The starting design was a 118-residue nanobody that sat with its three CDR loops against a mostly helical face of the target, a SAV-6107-like HEPN domain-containing protein from Nocardiaceae. All structures and binding effects here were computed, not measured, and should be read as predictions.

Target sequence: MQAAGERDPRERFRTAYLAALRGAGAVIALTGADNAPRARSRNAWVLMQGAAPEFTMWADYFSSRSELRAALEAGLDRDVDDDEADEFSSRVGAFLHDVEDLLSASARLRPAPGWTGGLTG

Starting nanobody: EVQLQASGGGLVQPGGSLRLSCAASGITSSIFATSWYRQAPGKQREVVATIRFLGATKYQDSVEGRFTISRDMAKNTVYLQMNSLKPEDTAVYFCNAETLGRRSSDYWGQGTQVTVSS

Predicted structure:
């Protein structure tokens, strides 16, 4: 299957990587990056791991892929086939699910039908 | 590689309880989700409960409130506490682990039989 403009697995990899970076940014912001004025933001995976150590496995995984991303950004001709791009996109999806769960668990605006001690349930 | 050992099945009366265990060995640091599946005779294998490595859990509607998935990180073991068991819970139960760093691969434990009958 293909869509126009997404035939290139290298571009699909880059796009998925950007999505993962946005997820890391959300984790960093949740845990007080706004309260850490001297935080280094150059390496998102290091910052995410420091902010949420439970995300170490994801940080390690994405760090291992950062060399490929850097090569692609520099225009180097690296082989990324469709299967590799699809697998990476799938892993980014799983990571973003974990990010969403973390953000939901931390949200102060949780729906609270049972929160009120059995009033409405 | 990851190896999974499922155990804890048995015969119980309706309303009884069992705790299944799924012990993982090998490269377990790559596991990002562990699930329990079951397969009753003549039916397709179906997911029962999932725990993601960050602790989030999800349950099949028919078991929510009766089954609890949990884990012991120190022992690399995921549990399925099954309470208020019903005859329709009778099945072979399997655990499954999804891992990073491998192409679309997951690992399955051997099945453990759960039988609920009077």
């Amino acid at each position: 299957m293909q869509a126009a403009g997404e035939r290139d697995p290298r571009e699909r990899f880059r796009t998925a990587y950007l999505a993962a970076l946005r997820g890391a940014g959300a984790v960093i912001a949740l845990t007080g990056a706004d309260n850490a004025p001297r935080a280094r933001s150059r390496n998102a995976w290091v910052l995410m791991q420091g902010a949420a150590p439970e995300f170490t496995m994801w940080a390690d995984y994405f760090s291992s892929r950062s060399e490929l991303r850097a090569a692609l950004e520099a225009g180097l001709d690296r082989d990324v086939d469709d299967d590799e791009a699809d697998e990476f996109s799938s892993r980014v999806g799983a990571f973003l699910h974990d990010v969403e769960d973390l953000l939901s668990a931390s949200a102060r605006l949780r729906p609270a039908p049972g929160w009120t001690g059995g009033l409405t349930g | 590689e990851v190896q999974l050992q499922a155990s804890g099945g048995g015969l119980v009366q309706p309303g009884g309880s069992l705790r299944l265990s799924c012990a993982a060995s090998g490269i377990t640091s790559s596991i990002f989700a562990t699930s329990w599946y079951r397969q009753a005779p003549g039916k397709q294998r179906e997911v029962v409960a999932t725990i993601r490595f960050l602790g989030a859990t999800k349950y099949q509607d028919s078991v929510e409130g009766r089954f609890t998935i949990s884990r012991d990180m120190a022992k690399n073991t995921v549990y399925l506490q099954m309470n208020s068991l019903k005859p329709e819970d009778t099945a072979v139960y399997f655990c499954n682990a999804e891992t990073l760093g491998r192409r679309s691969s997951d690992y399955w434990g051997q099945g453990t039989q759960v039988t609920v009958s009077s």

Residues are numbered sequentially along each chain, not by an antibody scheme. The binder's Phe32 in CDR1 lay against target Met57, Trp58, Arg91 and Ala94. In CDR2, Arg52 formed a salt bridge with target Asp98, Phe53 rested on target Glu54 and Met57, Leu54 on target Glu54, Phe55 and Asp98, and Ala56 on target Asp101. In CDR3, the Thr99 backbone hydrogen-bonded to target Arg91, and Leu100 nestled among target Met57, Trp58, Tyr61 and Arg91. All substitutions were made in the binder.

In the first round, Leu54Phe was predicted to hinder binding. The leucine had fitted against target Glu54, Phe55 and Asp98, where a loop meets a helix, but with phenylalanine the nanobody could not be placed reliably. A larger, rigid ring may have suited that junction less well.

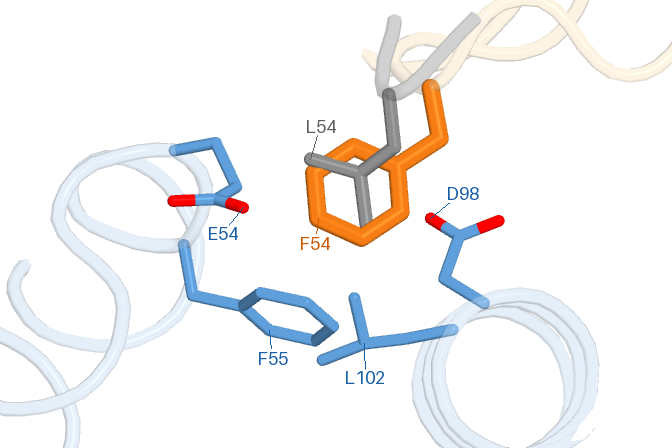
Leu54Phe near target Glu54, Phe55, Asp98 and Leu102, with the old side chain gray, the new one orange and target residues blue. These views use one predicted model apiece and draw its polar contacts as dashes; a bond that most other predictions lack is treated as absent in the text.

With Leu100Asp, binding was expected to be poorer than in the starting design. The leucine's contacts with target Met57, Trp58, Tyr61 and Arg91 gave way to an uncertain pose. Stripping water from a carboxylate is costly, and on this largely hydrophobic patch the nearby arginine apparently did not compensate.

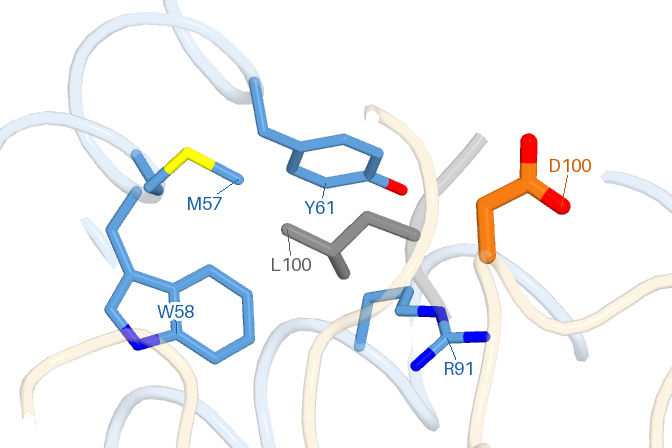
Leu100Asp beside target Met57, Trp58, Tyr61 and Arg91.

Next came Arg102Tyr in CDR3, which left predicted binding about the same. The arginine had only grazed target Glu87, and the tyrosine found no lasting partner, so little seemed to be at stake there in this version of the loop. The starting design was retained.

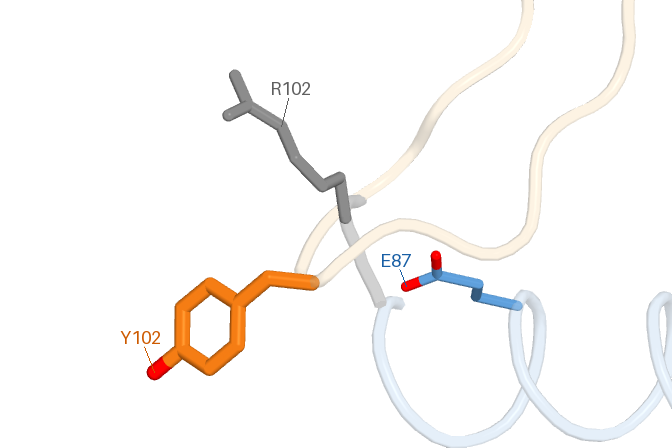
Arg102Tyr with target Glu87.

For this binder, Leu100Lys weakened modelled binding. No dependable pose replaced the leucine's fit around target Trp58 and Tyr61. Lysine has a long hydrocarbon stem, but its charged tip probably sat badly among those rings and beside the like charge of target Arg91.

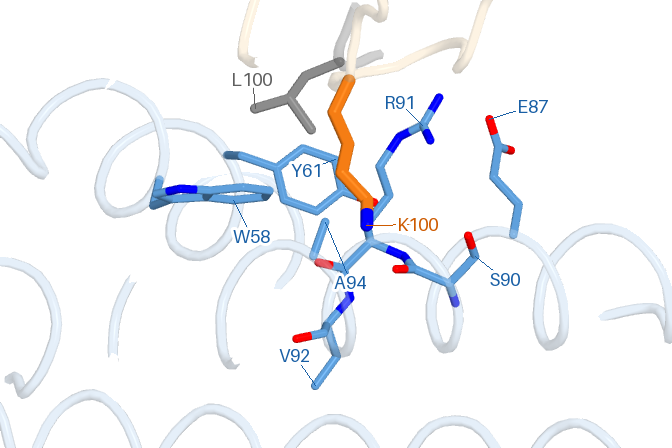
Leu100Lys overlaid on the earlier pose, near target Trp58, Tyr61, Glu87 and Arg91.

When Ile31Pro + Arg52Pro was made, predicted binding fell. Ile31 in CDR1 had lightly touched target Met57, and Arg52 had paired with target Asp98, whereas the variant had no clear placement. Proline cannot form that salt bridge and restricts the backbone, so either loop might have suffered, but the two effects were not separated.

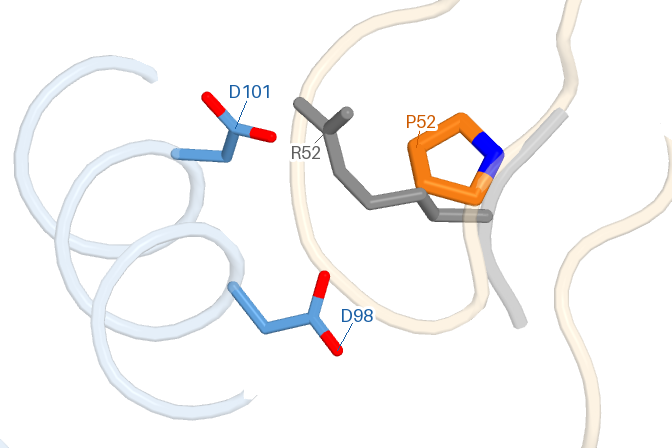
Arg52Pro overlaid on the earlier pose, with target Asp98 and Asp101.

The sixth round brought Gly101Lys + Arg103Gly, which improved predicted binding. The old residues had made only glancing contacts, Gly101 with target Tyr61 and Arg103 with target Glu84 and Glu87. Now the Lys101 backbone hydrogen-bonded to target Arg91, and the Gly103 backbone to target Glu87. Their binder neighbors also gained: Leu100 added a backbone hydrogen bond to target Arg91, and Arg102 a salt bridge with target Glu84.

Glycine allows backbone angles that other residues resist, so moving it along CDR3 may have let the loop lie closer to the helix. Neither substitution could be credited alone, and both were carried forward in the best design so far.

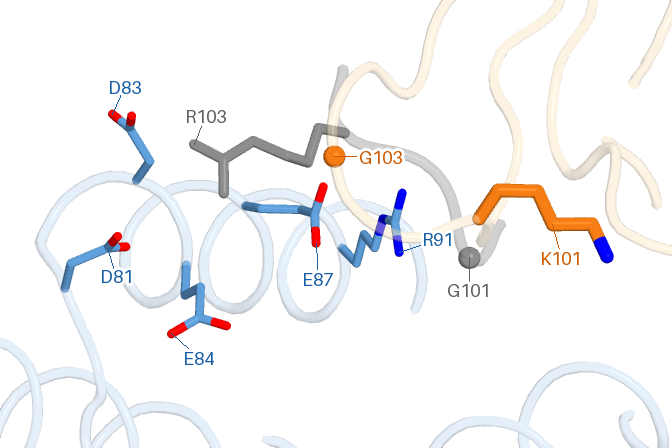
Gly101Lys + Arg103Gly with target Asp81, Asp83, Glu84, Glu87 and Arg91.

For this new binder, Leu54Gln + Thr99Leu was predicted to hinder binding. Gln54 traded the leucine's packing for a hydrogen bond to target Asp98, while Leu99 kept the backbone bond to target Arg91. Elsewhere, binder Glu98 gained a salt bridge with target Arg91, and binder Arg102 came to rest on target Arg65. However, the binder lost Phe32's contact with target Ala94, Ala56's with target Asp101 and Leu100's backbone bond to target Arg91. The gains apparently did not repay the losses, though the responsible substitution was not isolated.

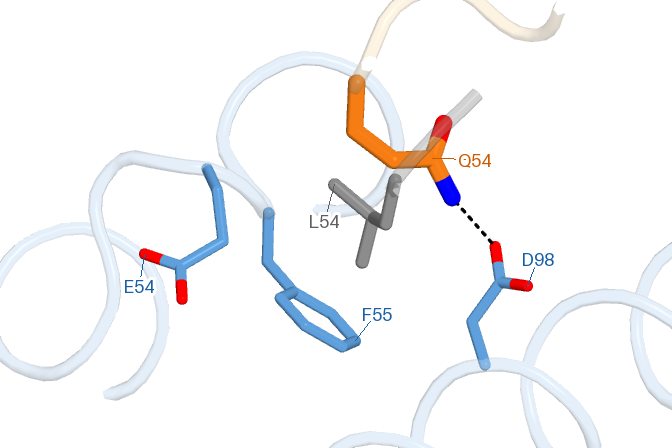
Leu54Gln with target Glu54, Phe55 and Asp98.

With Ser104Val, binding was expected to be better, and the substitution was kept. The serine had made no consistent contact, whereas the valine hydrogen-bonded to target Arg91 through its backbone, although binder Ala56 lost touch with target Asp101. Since the new bond came from the main chain, the branched side chain probably acted indirectly, by favoring a suitable CDR3 shape.

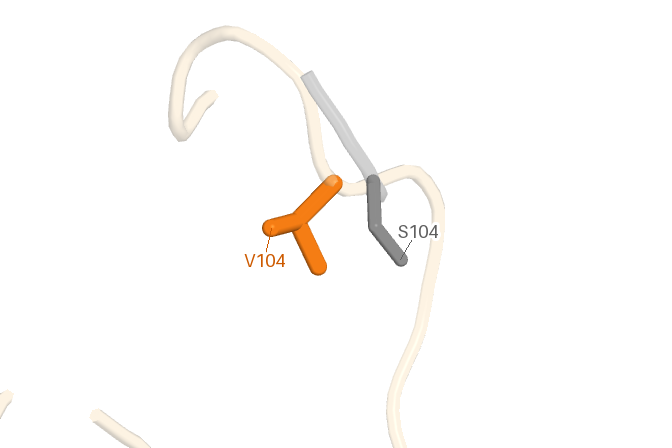
Ser104Val, with no target residue close enough to be drawn.

Round nine turned to Leu100Trp, and predicted binding dropped sharply against the best design so far. The leucine had by then supplied both hydrophobic packing and a backbone bond to target Arg91, but the variant gave no trustworthy pose. Tryptophan is also hydrophobic, which suggested that size and shape mattered here too.

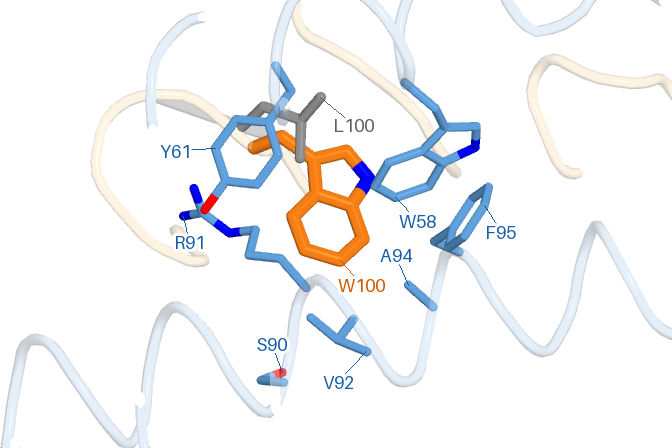
Leu100Trp overlaid on the earlier pose, near target Trp58, Tyr61, Arg91 and Phe95.

For this binder, Ser105Glu was predicted to be roughly neutral and was not kept. Serine and glutamate alike only brushed target Arg91 from this end of CDR3. Placing an opposite charge nearby was not enough to produce a salt bridge.

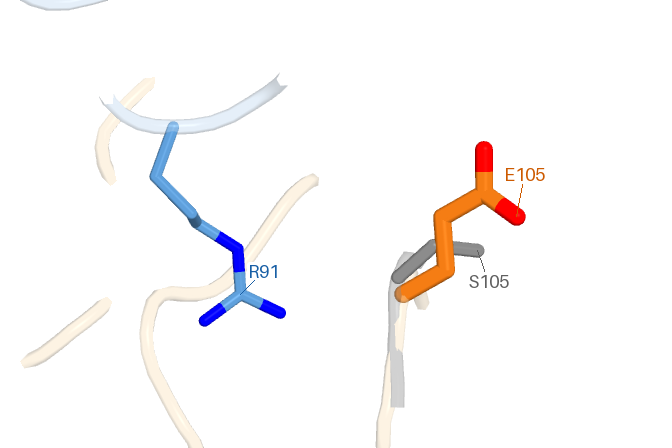
Ser105Glu with target Arg91.

When Ser30Gly was made in CDR1, modelled binding improved, and the variant became the best design so far. Both residues made only marginal contact with target Met57, so the contacts did not explain the gain. Extra backbone freedom was one possibility.

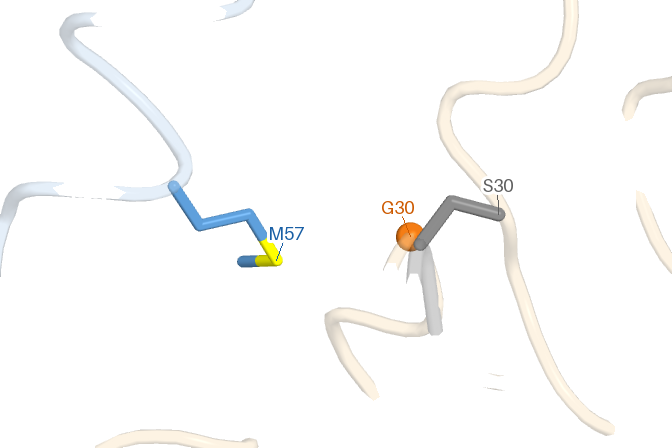
Ser30Gly with target Met57.

Then came Val104Tyr, which was predicted to hurt binding badly. The valine's backbone had bonded to target Arg91, whereas the tyrosine variant had no well-defined position on the target. A bulky ring may have disturbed a stretch of loop that accommodated the smaller serine and valine.

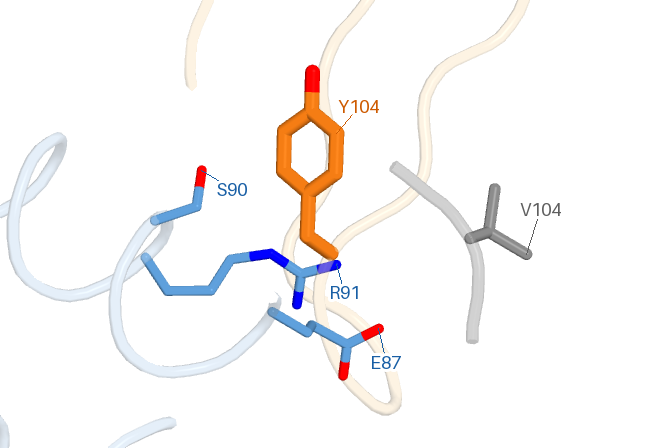
Val104Tyr overlaid on the earlier pose, with target Glu87, Ser90 and Arg91.

For the same binder, Leu100Tyr greatly weakened computed binding. The leucine's seat among target Met57, Trp58, Tyr61 and Arg91 gave way to an unreliable pose. As with tryptophan, a large, flat side chain seemed a poor replacement for a compact, branched one, even among aromatic neighbors.

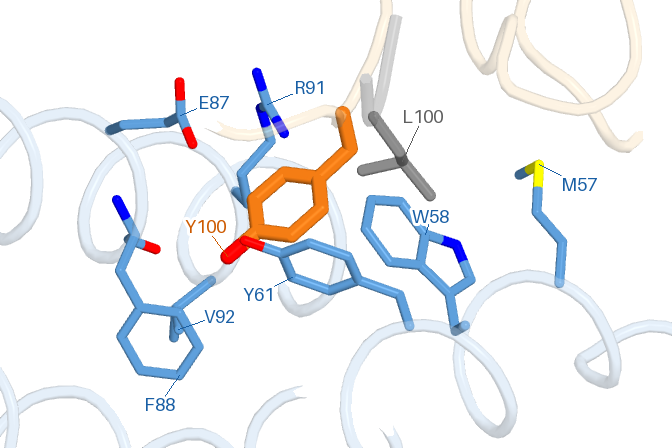
Leu100Tyr overlaid on the earlier pose, near target Met57, Trp58, Tyr61 and Arg91.

With Arg52Phe, binding was expected to be far poorer. In the best design so far, this CDR2 arginine paired with target Asp98, lay against target His97 and hydrogen-bonded to the backbone of target Ala94. The variant could not be placed with any certainty. Phenylalanine offers neither a charge nor a side-chain hydrogen-bond donor, which probably accounted for the loss.

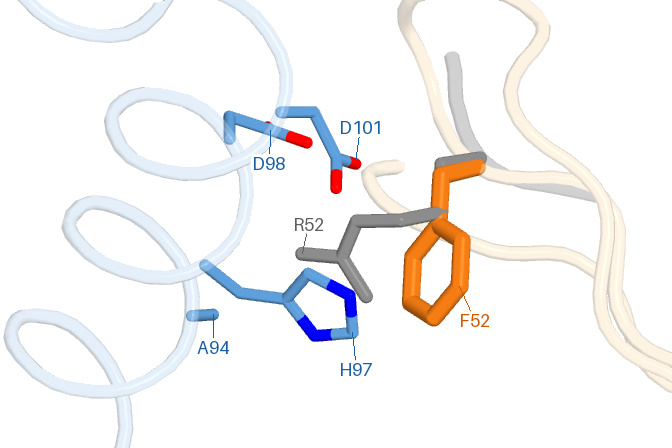
Arg52Phe overlaid on the earlier pose, with target Ala94, His97, Asp98 and Asp101.

Round fifteen combined Leu100Tyr + Arg102Ala, and predicted binding was much worse. The pair replaced the well-packed leucine and removed an arginine that bridged to target Glu84, albeit near the like charge of target Arg65. No convincing pose emerged. Because Leu100Tyr alone had already caused a large drop, the round said little about the alanine.

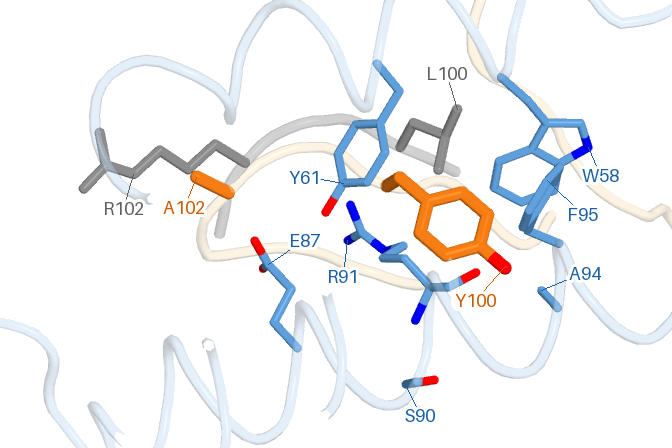
Leu100Tyr + Arg102Ala overlaid on the earlier pose, near target Trp58, Tyr61, Glu87 and Arg91.

Tried again, now in the best design so far, Leu100Asp was predicted to hinder binding severely. Where leucine had packed and bonded to target Arg91, aspartate once more left the pose unresolved. The added CDR3 hydrogen bonds evidently could not offset a charge on the hydrophobic patch.

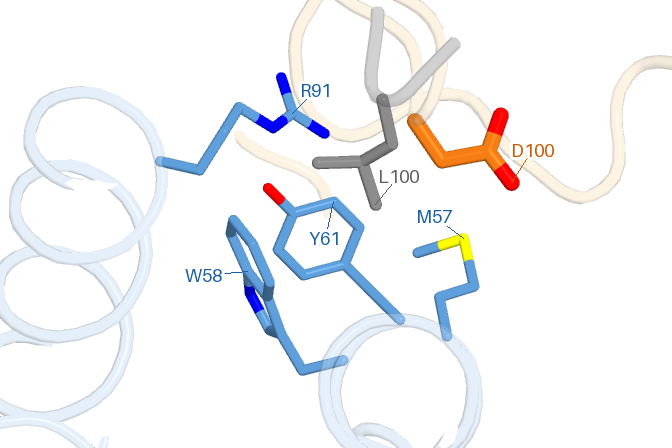
Leu100Asp among target Met57, Trp58, Tyr61 and Arg91.

With Ser29Thr, binding was expected to be comparable, and the serine stayed. Neither residue held a contact with the target, so the extra methyl group at this CDR1 position presumably had nothing to act on.

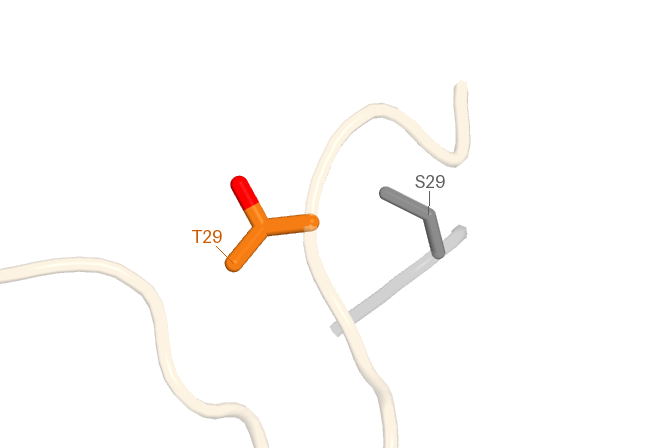
Ser29Thr, with no target residue near enough to be shown.

Round eighteen took up Lys101Gly + Arg102Asp, which greatly reduced predicted binding. The Lys101 backbone had bonded to target Arg91 and Arg102 had paired with target Glu84, but the variant lacked a reliable pose. Aspartate may have been repelled by target Glu84 and Glu87, and another glycine may have loosened the loop, but their shares could not be told apart.

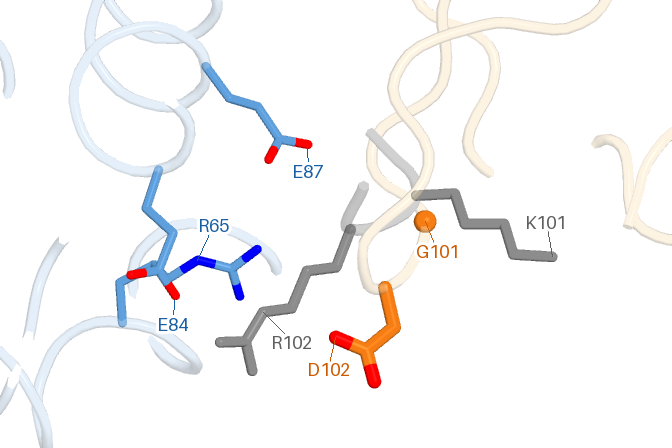
Lys101Gly + Arg102Asp with target Arg65, Glu84 and Glu87.

The best design overall carried Ser30Gly + Gly101Lys + Arg103Gly + Ser104Val. It was predicted to bind far better than the starting nanobody, and its interface was modelled with confidence.

Final nanobody: EVQLQASGGGLVQPGGSLRLSCAASGITSGIFATSWYRQAPGKQREVVATIRFLGATKYQDSVEGRFTISRDMAKNTVYLQMNSLKPEDTAVYFCNAETLKRGVSDYWGQGTQVTVSS

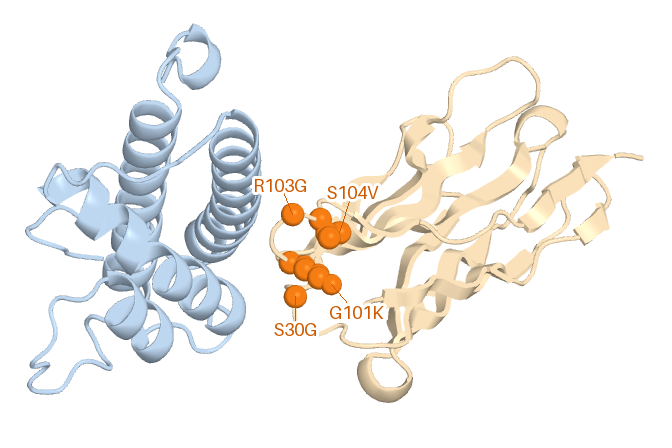
The whole final complex, with the target pale blue, the binder pale orange and the side chains that differ from the start as orange spheres.

The predictions favored a medium-sized aliphatic side chain at binder position 100, where leucine met target Met57, Trp58, Tyr61 and Arg91, and an arginine at position 52 facing target Asp98. They also favored keeping binder Leu54 against target Glu54, Phe55 and Asp98. The binder's Phe32, Phe53 and Ala56 completed the final packing, with Ala56 again on target Asp101, but these were never varied.

In CDR3, the models favored a loop that offered its backbone to the target: Thr99, Leu100, Lys101 and Val104 to target Arg91, and Gly103 to target Glu87, with Arg102 reaching target Glu84. Glycine was preferred at binder position 30 for unclear reasons, while the substitutions at 29 and 105 made little difference. On these predictions, the things to avoid in the binder were charged or aromatic residues at 100, bulky rings at 54 and 104, and loss of Arg52. Less certainly, since they were tried only in pairs, so were prolines in CDR1 and CDR2 and removing or reversing the charge at 102 once its salt bridge had formed.